# Learning a binding site on DNA polymerase III subunit chi

The target is the chi subunit of DNA polymerase III from Pseudomonadota, part of the bacterial machinery that copies DNA. The sequence here may be one domain of it.

Target sequence: MKDIEVIFHHFENDDEKKQMNYVYRLIEKGYKKRFGNIYVHASTEEQAKLIDEKLWTFRQESFIPHCRLGNKNYNESITIGCESYPDANFDVIINLSDQPEDPALEPKKIHEIVPSSEEKRSLARLKWKSYKDLKCKISSHKVA

The site combines a helical stretch, from Lys49 to Thr57, with loops running from Arg59 to Glu76. It offers acidic residues (Asp52, Glu53, Glu61, Glu76), a broad aromatic surface (Trp56, Phe63) and exposed backbone around Gln60 and Ser62.

The binder is a 67-residue minibinder that meets this site with its second and third helices and the loop between them.

Starting binder: MSKEEKEREKLRKKIYKLIDELEKTDHPEVKYKASHLRRGANAYPNFSAEQLKIILSVLEEARRELQ

This is the structural model for those sequences.
Amino acid sequence: MKDIEVIFHHFENDDEKKQMNYVYRLIEKGYKKRFGNIYVHASTEEQAKLIDEKLWTFRQESFIPHCRLGNKNYNESITIGCESYPDANFDVIINLSDQPEDPALEPKKIHEIVPSSEEKRSLARLKWKSYKDLKCKISSHKVA
Amino acid sequence: MSKEEKEREKLRKKIYKLIDELEKTDHPEVKYKASHLRRGANAYPNFSAEQLKIILSVLEEARRELQ
Repeated sequence: MKDIEVIFHHFENDDEKKQMNYVYRLIEKGYKKRFGNIYVHASTEEQAKLIDEKLWTFRQESFIPHCRLGNKNYNESITIGCESYPDANFDVIINLSDQPEDPALEPKKIHEIVPSSEEKRSLARLKWKSYKDLKCKISSHKVA
Repeated sequence: MSKEEKEREKLRKKIYKLIDELEKTDHPEVKYKASHLRRGANAYPNFSAEQLKIILSVLEEARRELQ
């Protein structure tokens, strides 16, 4: 049975700057460890643009090659989008959106980013149930 | 022109000069890094001086790989 691994990252505080810095570190780690193609699934086009911009200058001497979904001139292992998915295969999804990912996409790993608000936690519980019903390998991590 | 804008312009000139230098080398990975960072600098002309220093640091690291 081909299992999708889903990791929920829970935040205790509503500190968006800290949350986004964690996401950038997660992307960098995935690139450095060569986990394959990574799709960063933003919640809005505005968020996708911000992530794209910040990854150029995230950290001293950090090189994180990336592109926006739909840029036909470039093929990077890290793609950032919101309304659709890359045509190419991808191994890892970092989900910032409110909906669970479609298992037909067959990623190896999904990172679910869960902000601290009760609304977002409720959405995360629904995602958890969806992934559990699909027999995904689910775990959680509290982000301090 | 403000002090910040003068610093930004100086950093941008240095960045593009280094990109041009690195794109001419025989080292495929260094060329790729330089070409990729040219795309970022072109896409975001309003990067602050602090952000430009970070881009420059990546280019200088790539140059050290030639040595």

Every structure and every binding effect below comes from computation; nothing was measured at the bench. Each candidate alters the reference, the best design so far, and becomes the new reference only if its predicted binding is stronger. Try to answer each question before reading on.

## Lys33→Tyr/Val58→Pro

In the binder's second helix, Lys33 lies against the target's Phe63. In the third, Val58 packs against the target's Glu61 and Phe63. What happens to affinity when Lys33→Tyr/Val58→Pro is introduced?

Result: Predicted affinity falls, and the reference stays. The model gives no reliable placement for the new side chains. Proline fits poorly inside a helix, which may contribute.

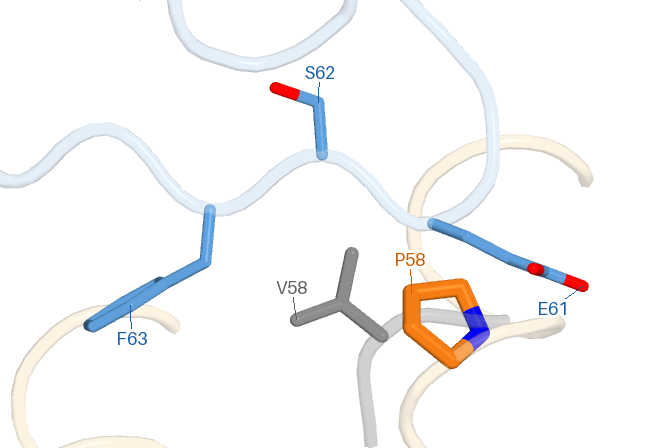
Val58→Pro in the binder, with the old side chain gray, the new one orange and the target's Glu61, Ser62 and Phe63 blue. Dashes in these pictures mark polar contacts in a single prediction; the text counts only contacts that most of the models share.

## Ile55→Arg/Arg64→Lys

Both positions are in the third helix. Ile55 packs on the target's Thr57, while Arg64 forms a salt bridge with the target's Glu61. Sort Ile55→Arg/Arg64→Lys into one of three bins: stronger binder, weaker binder or no change.

Result: Weaker binder, by a large predicted margin. The reference is unchanged. No trustworthy contacts emerge for either replacement, but putting a charged side chain where a greasy one sat is a likely cost.

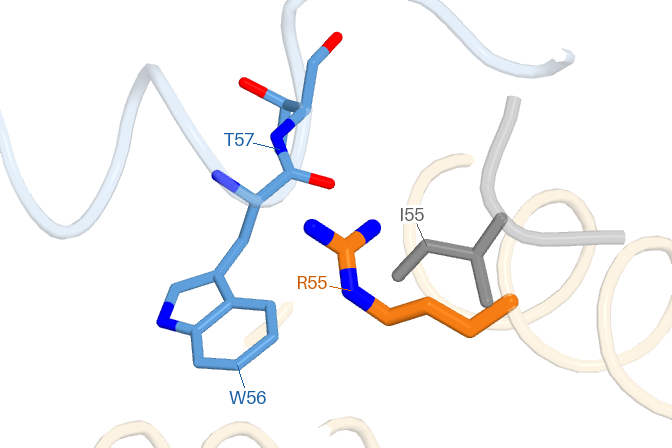
Ile55→Arg in the binder, beside the target's Trp56 and Thr57.

## Tyr32→Asn/Leu37→Tyr

Tyr32, in the second helix, packs on the target's Phe63 and Glu76 and hydrogen-bonds to Glu76. Leu37, further along, rests on the target's Trp56. True or false: Tyr32→Asn/Leu37→Tyr strengthens binding.

Result: False; binding is predicted to get weaker, so the reference stands. The new contacts cannot be read with confidence. Asparagine lacks the aromatic ring that tyrosine sets against Phe63, which may matter.

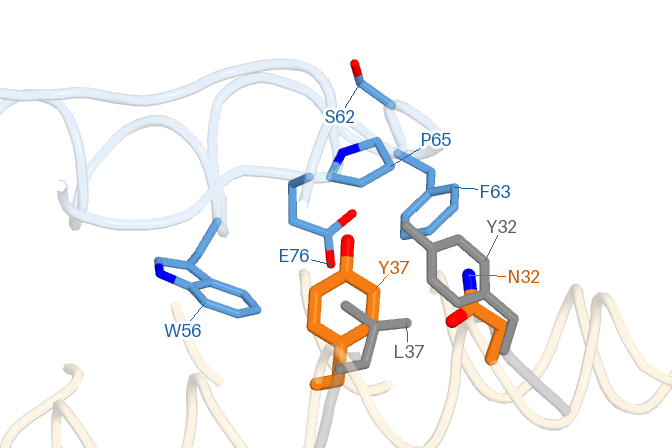
Tyr32→Asn and Leu37→Tyr in the binder, near the target's Trp56, Ser62, Phe63, Pro65 and Glu76.

## Lys33→Met/Arg39→Gln

Lys33 again touches the target's Phe63. Arg39, also in the second helix, packs on the target's Trp56 and Tyr74, and its side chain hydrogen-bonds to the backbone of His66. Does Lys33→Met/Arg39→Gln reduce affinity?

Result: Yes, predicted affinity seems to drop a long way, and the reference is kept. The modelled interface is too uncertain to interpret. Losing arginine's length and positive charge is a plausible part of the cause.

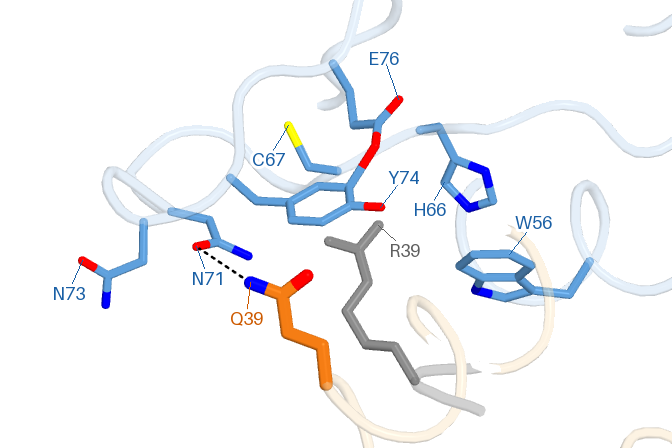
Arg39→Gln in the binder, near target residues including Trp56, His66, Tyr74 and Glu76.

## Phe47→Leu/Ser57→Gln

Phe47, in the loop between the helices, packs on the target's Trp56 and Thr57. Ser57, in the third helix, packs on and hydrogen-bonds to Gln60, and its side chain also bonds to the backbone of the target's Glu61. Is binding preserved in the Phe47→Leu/Ser57→Gln variant?

Result: No, it is predicted to be greatly reduced. The reference remains. The contacts are unresolved; leucine is greasy but has no aromatic ring, which may leave Trp56 less well covered.

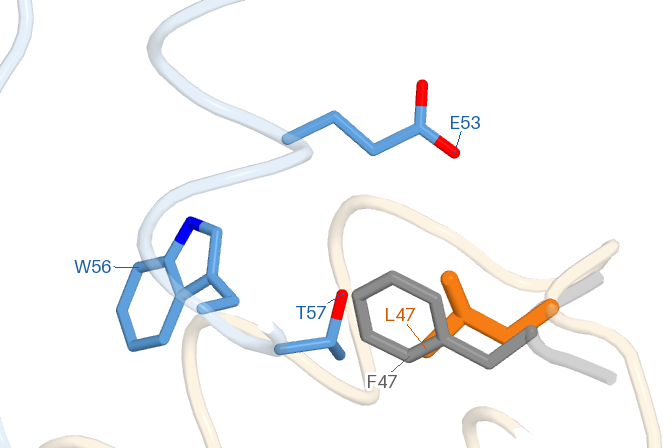
Phe47→Leu in the binder, near the target's Glu53, Trp56 and Thr57.

## Tyr44→Glu/Gln51→Met

Tyr44, in the loop, hydrogen-bonds to the target's Asp52 and to the backbone of Glu53, and packs on Glu53 and Trp56. Gln51, in the third helix, packs on the target's Thr57. What happens to affinity with Tyr44→Glu/Gln51→Met?

Result: Predicted affinity falls sharply, leaving the reference in place. The model does not settle on a dependable arrangement. Loss of tyrosine's aromatic ring beside Trp56 is one likely factor.

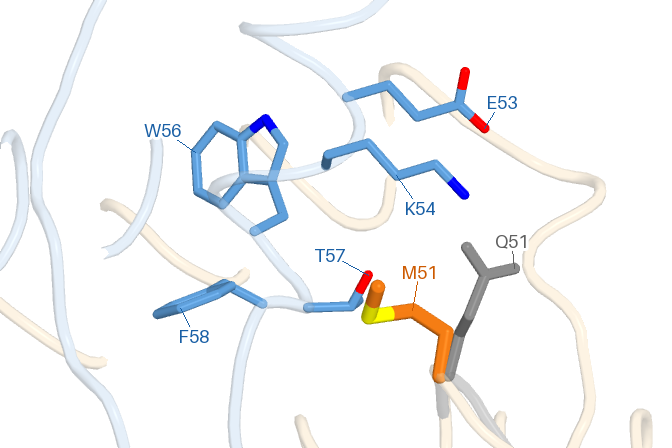
Gln51→Met, laid onto the earlier design's pose, with the target's Glu53, Lys54, Trp56, Thr57 and Phe58.

## Tyr44→Arg/Glu61→Asp

Tyr44 returns, this time with a positive replacement facing the target's Asp52 and Glu53. The binder's Glu61, in the third helix, sits close to the target's own Glu61, a pairing of like charges. Sort Tyr44→Arg/Glu61→Asp: stronger, weaker or no change?

Result: Weaker binder, the model predicts, so the reference holds. The new contacts are unclear. Aspartate keeps the negative charge, so the likely repulsion between the chains is not removed.

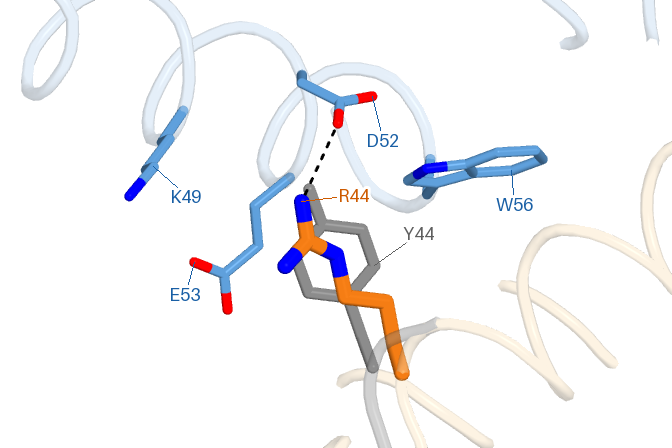
Tyr44→Arg in the binder, near the target's Lys49, Asp52, Glu53 and Trp56.

## Val58→Lys/Glu61→Asn

The same third-helix face is altered again. Val58 packs on the target's Glu61 and Phe63, and the binder's Glu61 faces the target's Glu61. True or false: Val58→Lys/Glu61→Asn strengthens binding.

Result: True, binding is predicted to improve, and both replacements enter the reference. Lys58 now hydrogen-bonds to Ser62 and to the backbone of Arg59 and Ser62, and packs on Gln60. Asn61 bonds to the backbone of Gln60. Elsewhere, Arg39 gains a salt bridge with Glu76, while Arg64 loses its own with Glu61. Removing a like-charge clash probably helps, though the pair cannot be separated.

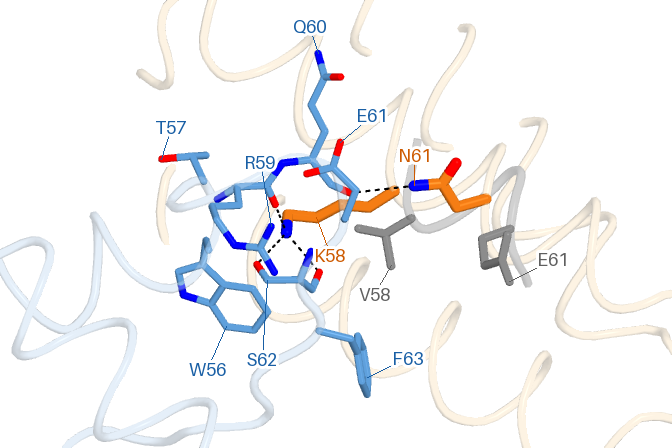
Val58→Lys and Glu61→Asn in the binder, near the target's Trp56 to Phe63 stretch.

## Phe47→Met/Lys58→Thr

In the updated reference, Phe47 packs on the target's Glu53, Trp56 and Thr57, and Lys58 makes the hydrogen bonds just described. Does Phe47→Met/Lys58→Thr reduce affinity?

Result: Yes, predicted affinity seems to decrease greatly, and the pair is dropped. The pose is not reliable. Threonine is short and uncharged, so it probably cannot replace what lysine does here.

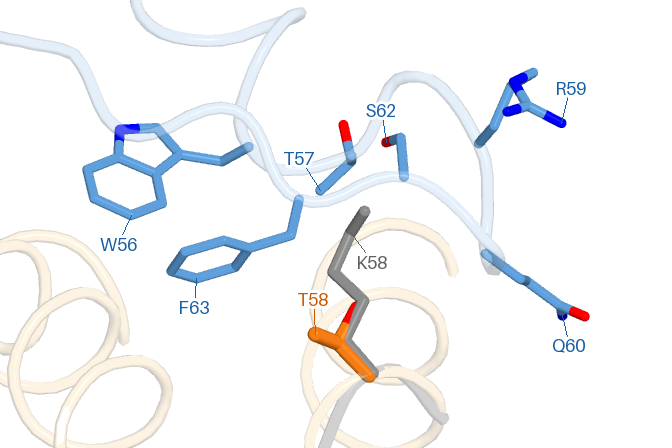
Lys58→Thr, laid onto the earlier design's pose, with the target's Trp56, Thr57, Arg59, Gln60, Ser62 and Phe63.

## Arg39→Asn/Tyr44→Pro

Arg39 now packs on the target's Trp56 and pairs with Glu76. Tyr44 packs on Asp52, Glu53 and Trp56, with hydrogen bonds to Asp52 and the backbone of Glu53. Is binding preserved with Arg39→Asn/Tyr44→Pro?

Result: No, it is predicted to be much reduced; the reference stays. Asn39 packs only on Tyr74, and Pro44 makes no lasting contact with the target. The loss of both a salt bridge and an aromatic anchor probably explains much of this.

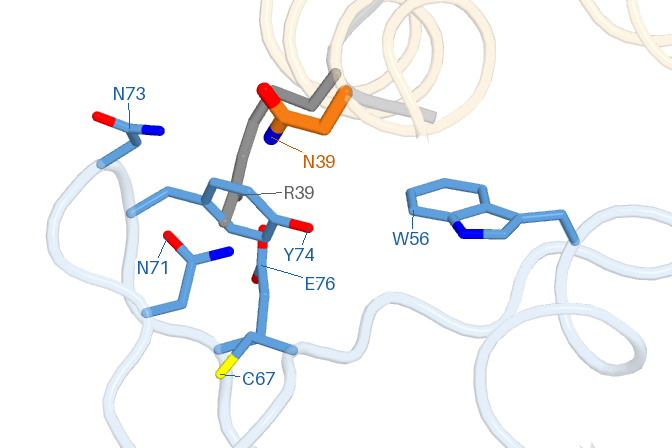
Arg39→Asn in the binder, near target residues including Trp56, Tyr74 and Glu76.

## Lys33→Gln/Gly40→Arg

Lys33 touches the target's Phe63. Gly40, in the second helix, only grazes Trp56. What happens to affinity with Lys33→Gln/Gly40→Arg?

Result: Predicted affinity falls steeply, and the reference survives. No contacts can be assigned confidently. Arginine is far bulkier than glycine and may crowd the close approach to Trp56.

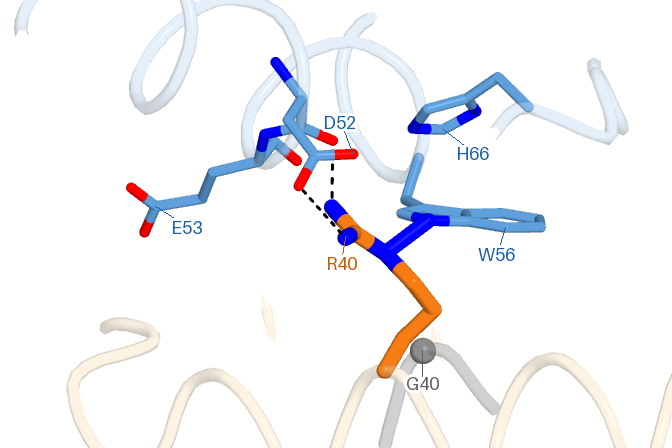
Gly40→Arg in the binder, near the target's Asp52, Glu53, Trp56 and His66.

## Ile55→Trp/Asn61→Tyr

Ile55 packs on the target's Trp56 and Thr57, and Asn61 hydrogen-bonds to the backbone of Gln60. Sort Ile55→Trp/Asn61→Tyr: stronger, weaker or no change?

Result: Weaker binder, by a large predicted margin; neither replacement is kept. Trp55 still packs on the same two residues. Tyr61 packs on and bonds to the target's Glu61 instead of the Gln60 backbone, and Lys58 gains a bond to the backbone of Trp56. These contacts do not account for so large a drop.

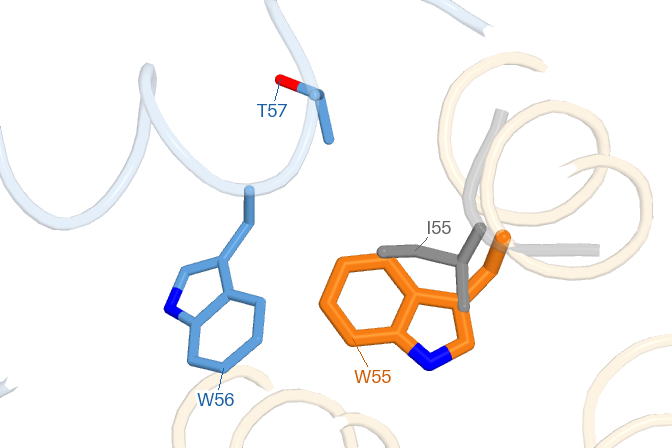
Ile55→Trp in the binder, beside the target's Trp56 and Thr57.

## Ile55→Asn/Lys58→Met

The same Ile55 is paired with Lys58, which bonds to Ser62 and to the backbone of Arg59 and Ser62. True or false: Ile55→Asn/Lys58→Met strengthens binding.

Result: False; binding is predicted to get weaker, and the reference is retained. Asn55 bonds to the backbone of Trp56, while Met58 packs on Thr57 and Gln60. Methionine is long but uncharged, so lysine's lost polar contacts are a likely cost.

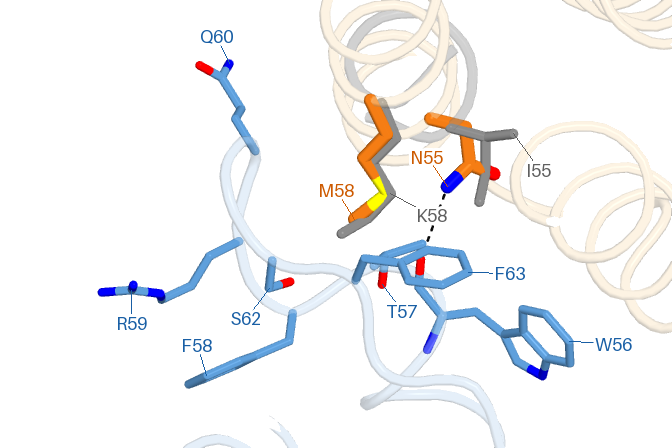
Ile55→Asn and Lys58→Met in the binder, near the target's Trp56 to Phe63 stretch.

## His36→Phe/Lys58→Asn

His36, in the second helix, packs on the target's Trp56, Phe63 and Pro65. Lys58 keeps its hydrogen bonds around Ser62. Does His36→Phe/Lys58→Asn reduce affinity?

Result: Yes, affinity seems to decrease in the prediction, so the reference is not replaced. Phe36 packs more widely, adding Ile64 and His66, but Asn58 bonds only to the backbone of Ser62, and Asn61 loses its bond to Gln60. Extra greasy contact apparently does not repay the lost polar ones.

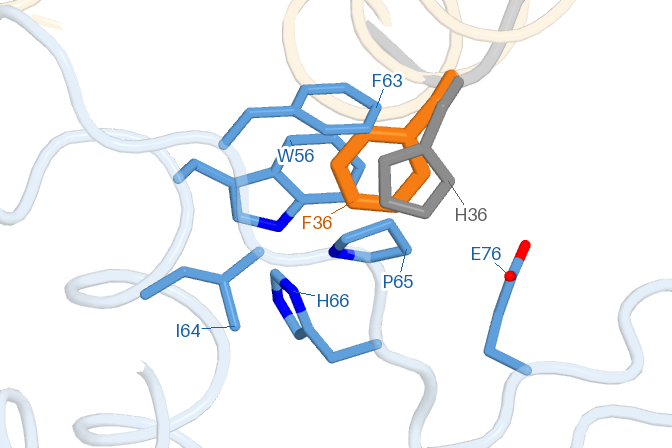
His36→Phe in the binder, near the target's Trp56, Phe63, Ile64, Pro65, His66 and Glu76.

## Leu37→Ala/Ala43→Lys

Both residues are in the second helix. Leu37 now makes only marginal contact with the target's Trp56, and Ala43 makes no steady contact. Is binding preserved with Leu37→Ala/Ala43→Lys?

Result: Preserved and improved, by prediction; both replacements join the reference. Lys43 forms a salt bridge with Asp52, while Ala37 still just brushes Trp56. His36 gains hydrogen bonds to Trp56, and Lys58 bonds to that residue's backbone, although Phe47 and Ile55 no longer pack on it. The new opposite-charge pair is a likely contributor.

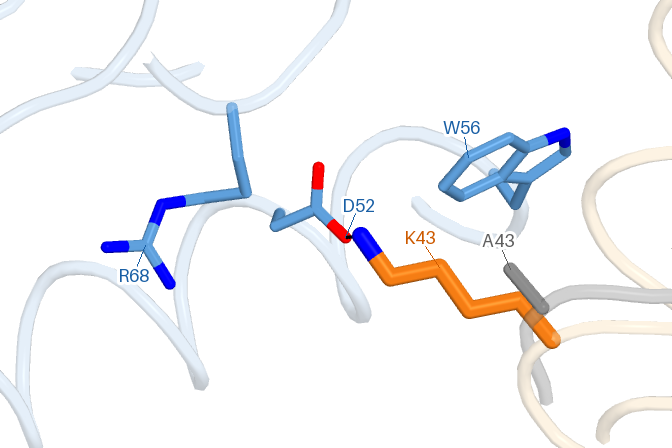
Ala43→Lys in the binder, near the target's Asp52, Trp56 and Arg68.

## Ser35→Thr/Gln51→Glu

Ser35, in the second helix, has no steady contact with the target. Gln51 packs on Thr57. What happens to affinity with Ser35→Thr/Gln51→Glu?

Result: Predicted affinity rises, and both replacements are carried forward. Glu51 forms a salt bridge with the target's Lys54 and still packs on Thr57, despite sitting near the like-charged Glu53. Thr35 remains without contact, and Lys58 loses its bond to the Ser62 side chain but keeps the backbone one. The Lys54 pairing probably helps.

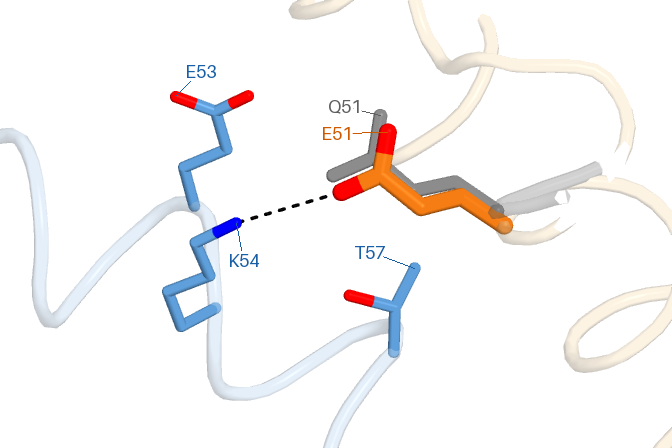
Gln51→Glu in the binder, near the target's Glu53, Lys54 and Thr57.

## Glu29→Asp/Ile54→Val

Glu29, in the second helix, does not touch the target. Ile54, in the third, packs on Thr57 and Gln60. Sort Glu29→Asp/Ile54→Val: stronger, weaker or no change?

Result: Weaker binder, according to the model, and the reference stays. Val54 packs on the same two residues and Asp29 touches nothing, so the contacts do not explain the loss.

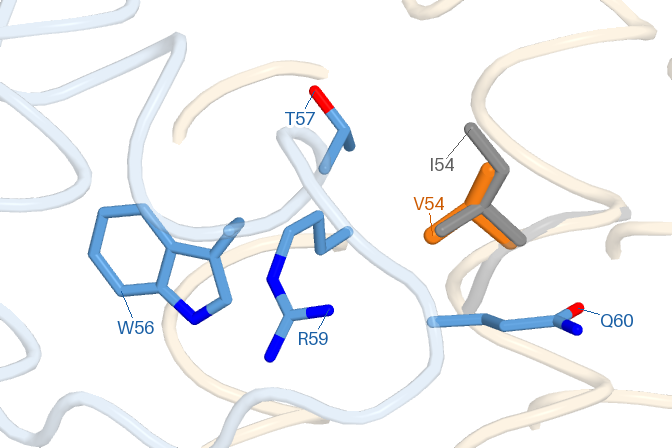
Ile54→Val in the binder, near the target's Trp56, Thr57, Arg59 and Gln60.

## Glu9→Ile/Ile54→Val

Ile54→Val returns with a different partner: Glu9, in the first helix, away from the target. True or false: Glu9→Ile/Ile54→Val strengthens binding.

Result: False; binding is predicted to get much weaker, and neither replacement is adopted. The listed contacts are again unchanged and offer no explanation.

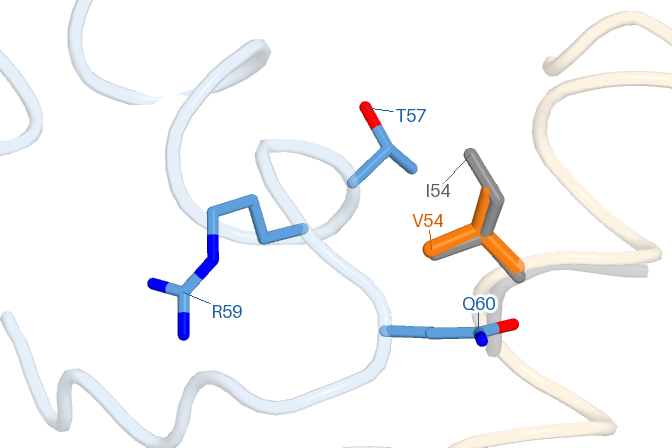
Ile54→Val in the binder, near the target's Thr57, Arg59 and Gln60.

## Glu51→Tyr/Ile54→Leu

Glu51 holds its salt bridge with the target's Lys54, and Ile54 packs on Thr57 and Gln60. Does Glu51→Tyr/Ile54→Leu reduce affinity?

Result: Yes, affinity seems to decrease strongly in the prediction, and the reference stands. The modelled contacts are not dependable. Tyrosine has no negative charge to pair with Lys54, a likely loss.

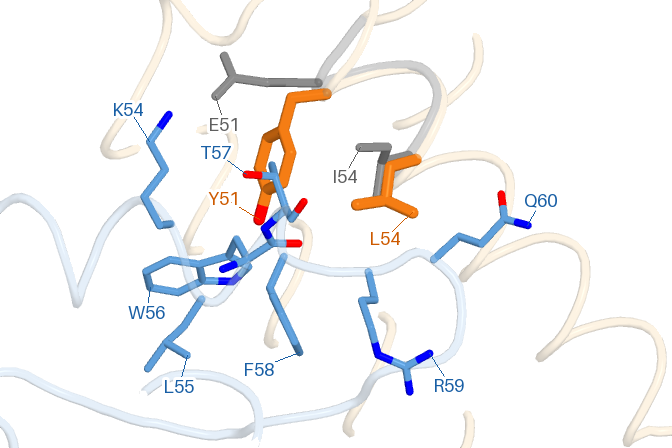
Glu51→Tyr and Ile54→Leu, laid onto the earlier design's pose, near target residues from Lys54 to Gln60.

## The resulting design

The best design carries Ser35→Thr, Leu37→Ala, Ala43→Lys, Gln51→Glu, Val58→Lys and Glu61→Asn. Its predicted binding is far stronger than the starting binder's.

Final binder: MSKEEKEREKLRKKIYKLIDELEKTDHPEVKYKATHARRGANKYPNFSAEELKIILSKLENARRELQ

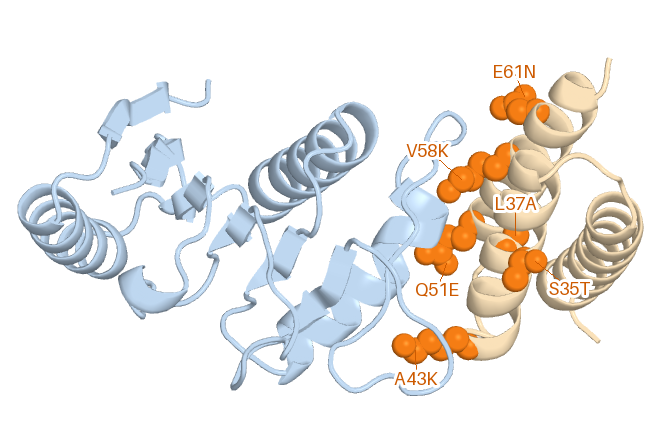
The whole final complex, with the target pale blue, the binder pale orange and the side chains that differ from the start shown as orange spheres.

## What this target wants from a binder

The predictions favor matching charge to charge. The target's Asp52 and Glu76 suit positive side chains, here Lys43 and Arg39, while its Lys54 suits a negative one, Glu51. Near the target's Glu61, a negative binder residue is best avoided; neutral Asn61 belongs to a stronger pair.

They also favor aromatic side chains at binder positions 32, 44 and 47, around Phe63, Trp56 and Thr57. Every replacement tried there accompanies weaker predicted binding, though always alongside a second change. At position 58, a long, positive side chain that reaches the backbone near Ser62 looks best: threonine, methionine and asparagine all appear in weaker candidates.

Other lessons are looser. Keeping isoleucine at 54 and 55, histidine at 36, lysine at 33 and glycine at 40 is the safer choice, but paired changes blur each one's share. Finally, unchanged contacts do not guarantee unchanged predicted binding, as both Ile54→Val candidates show.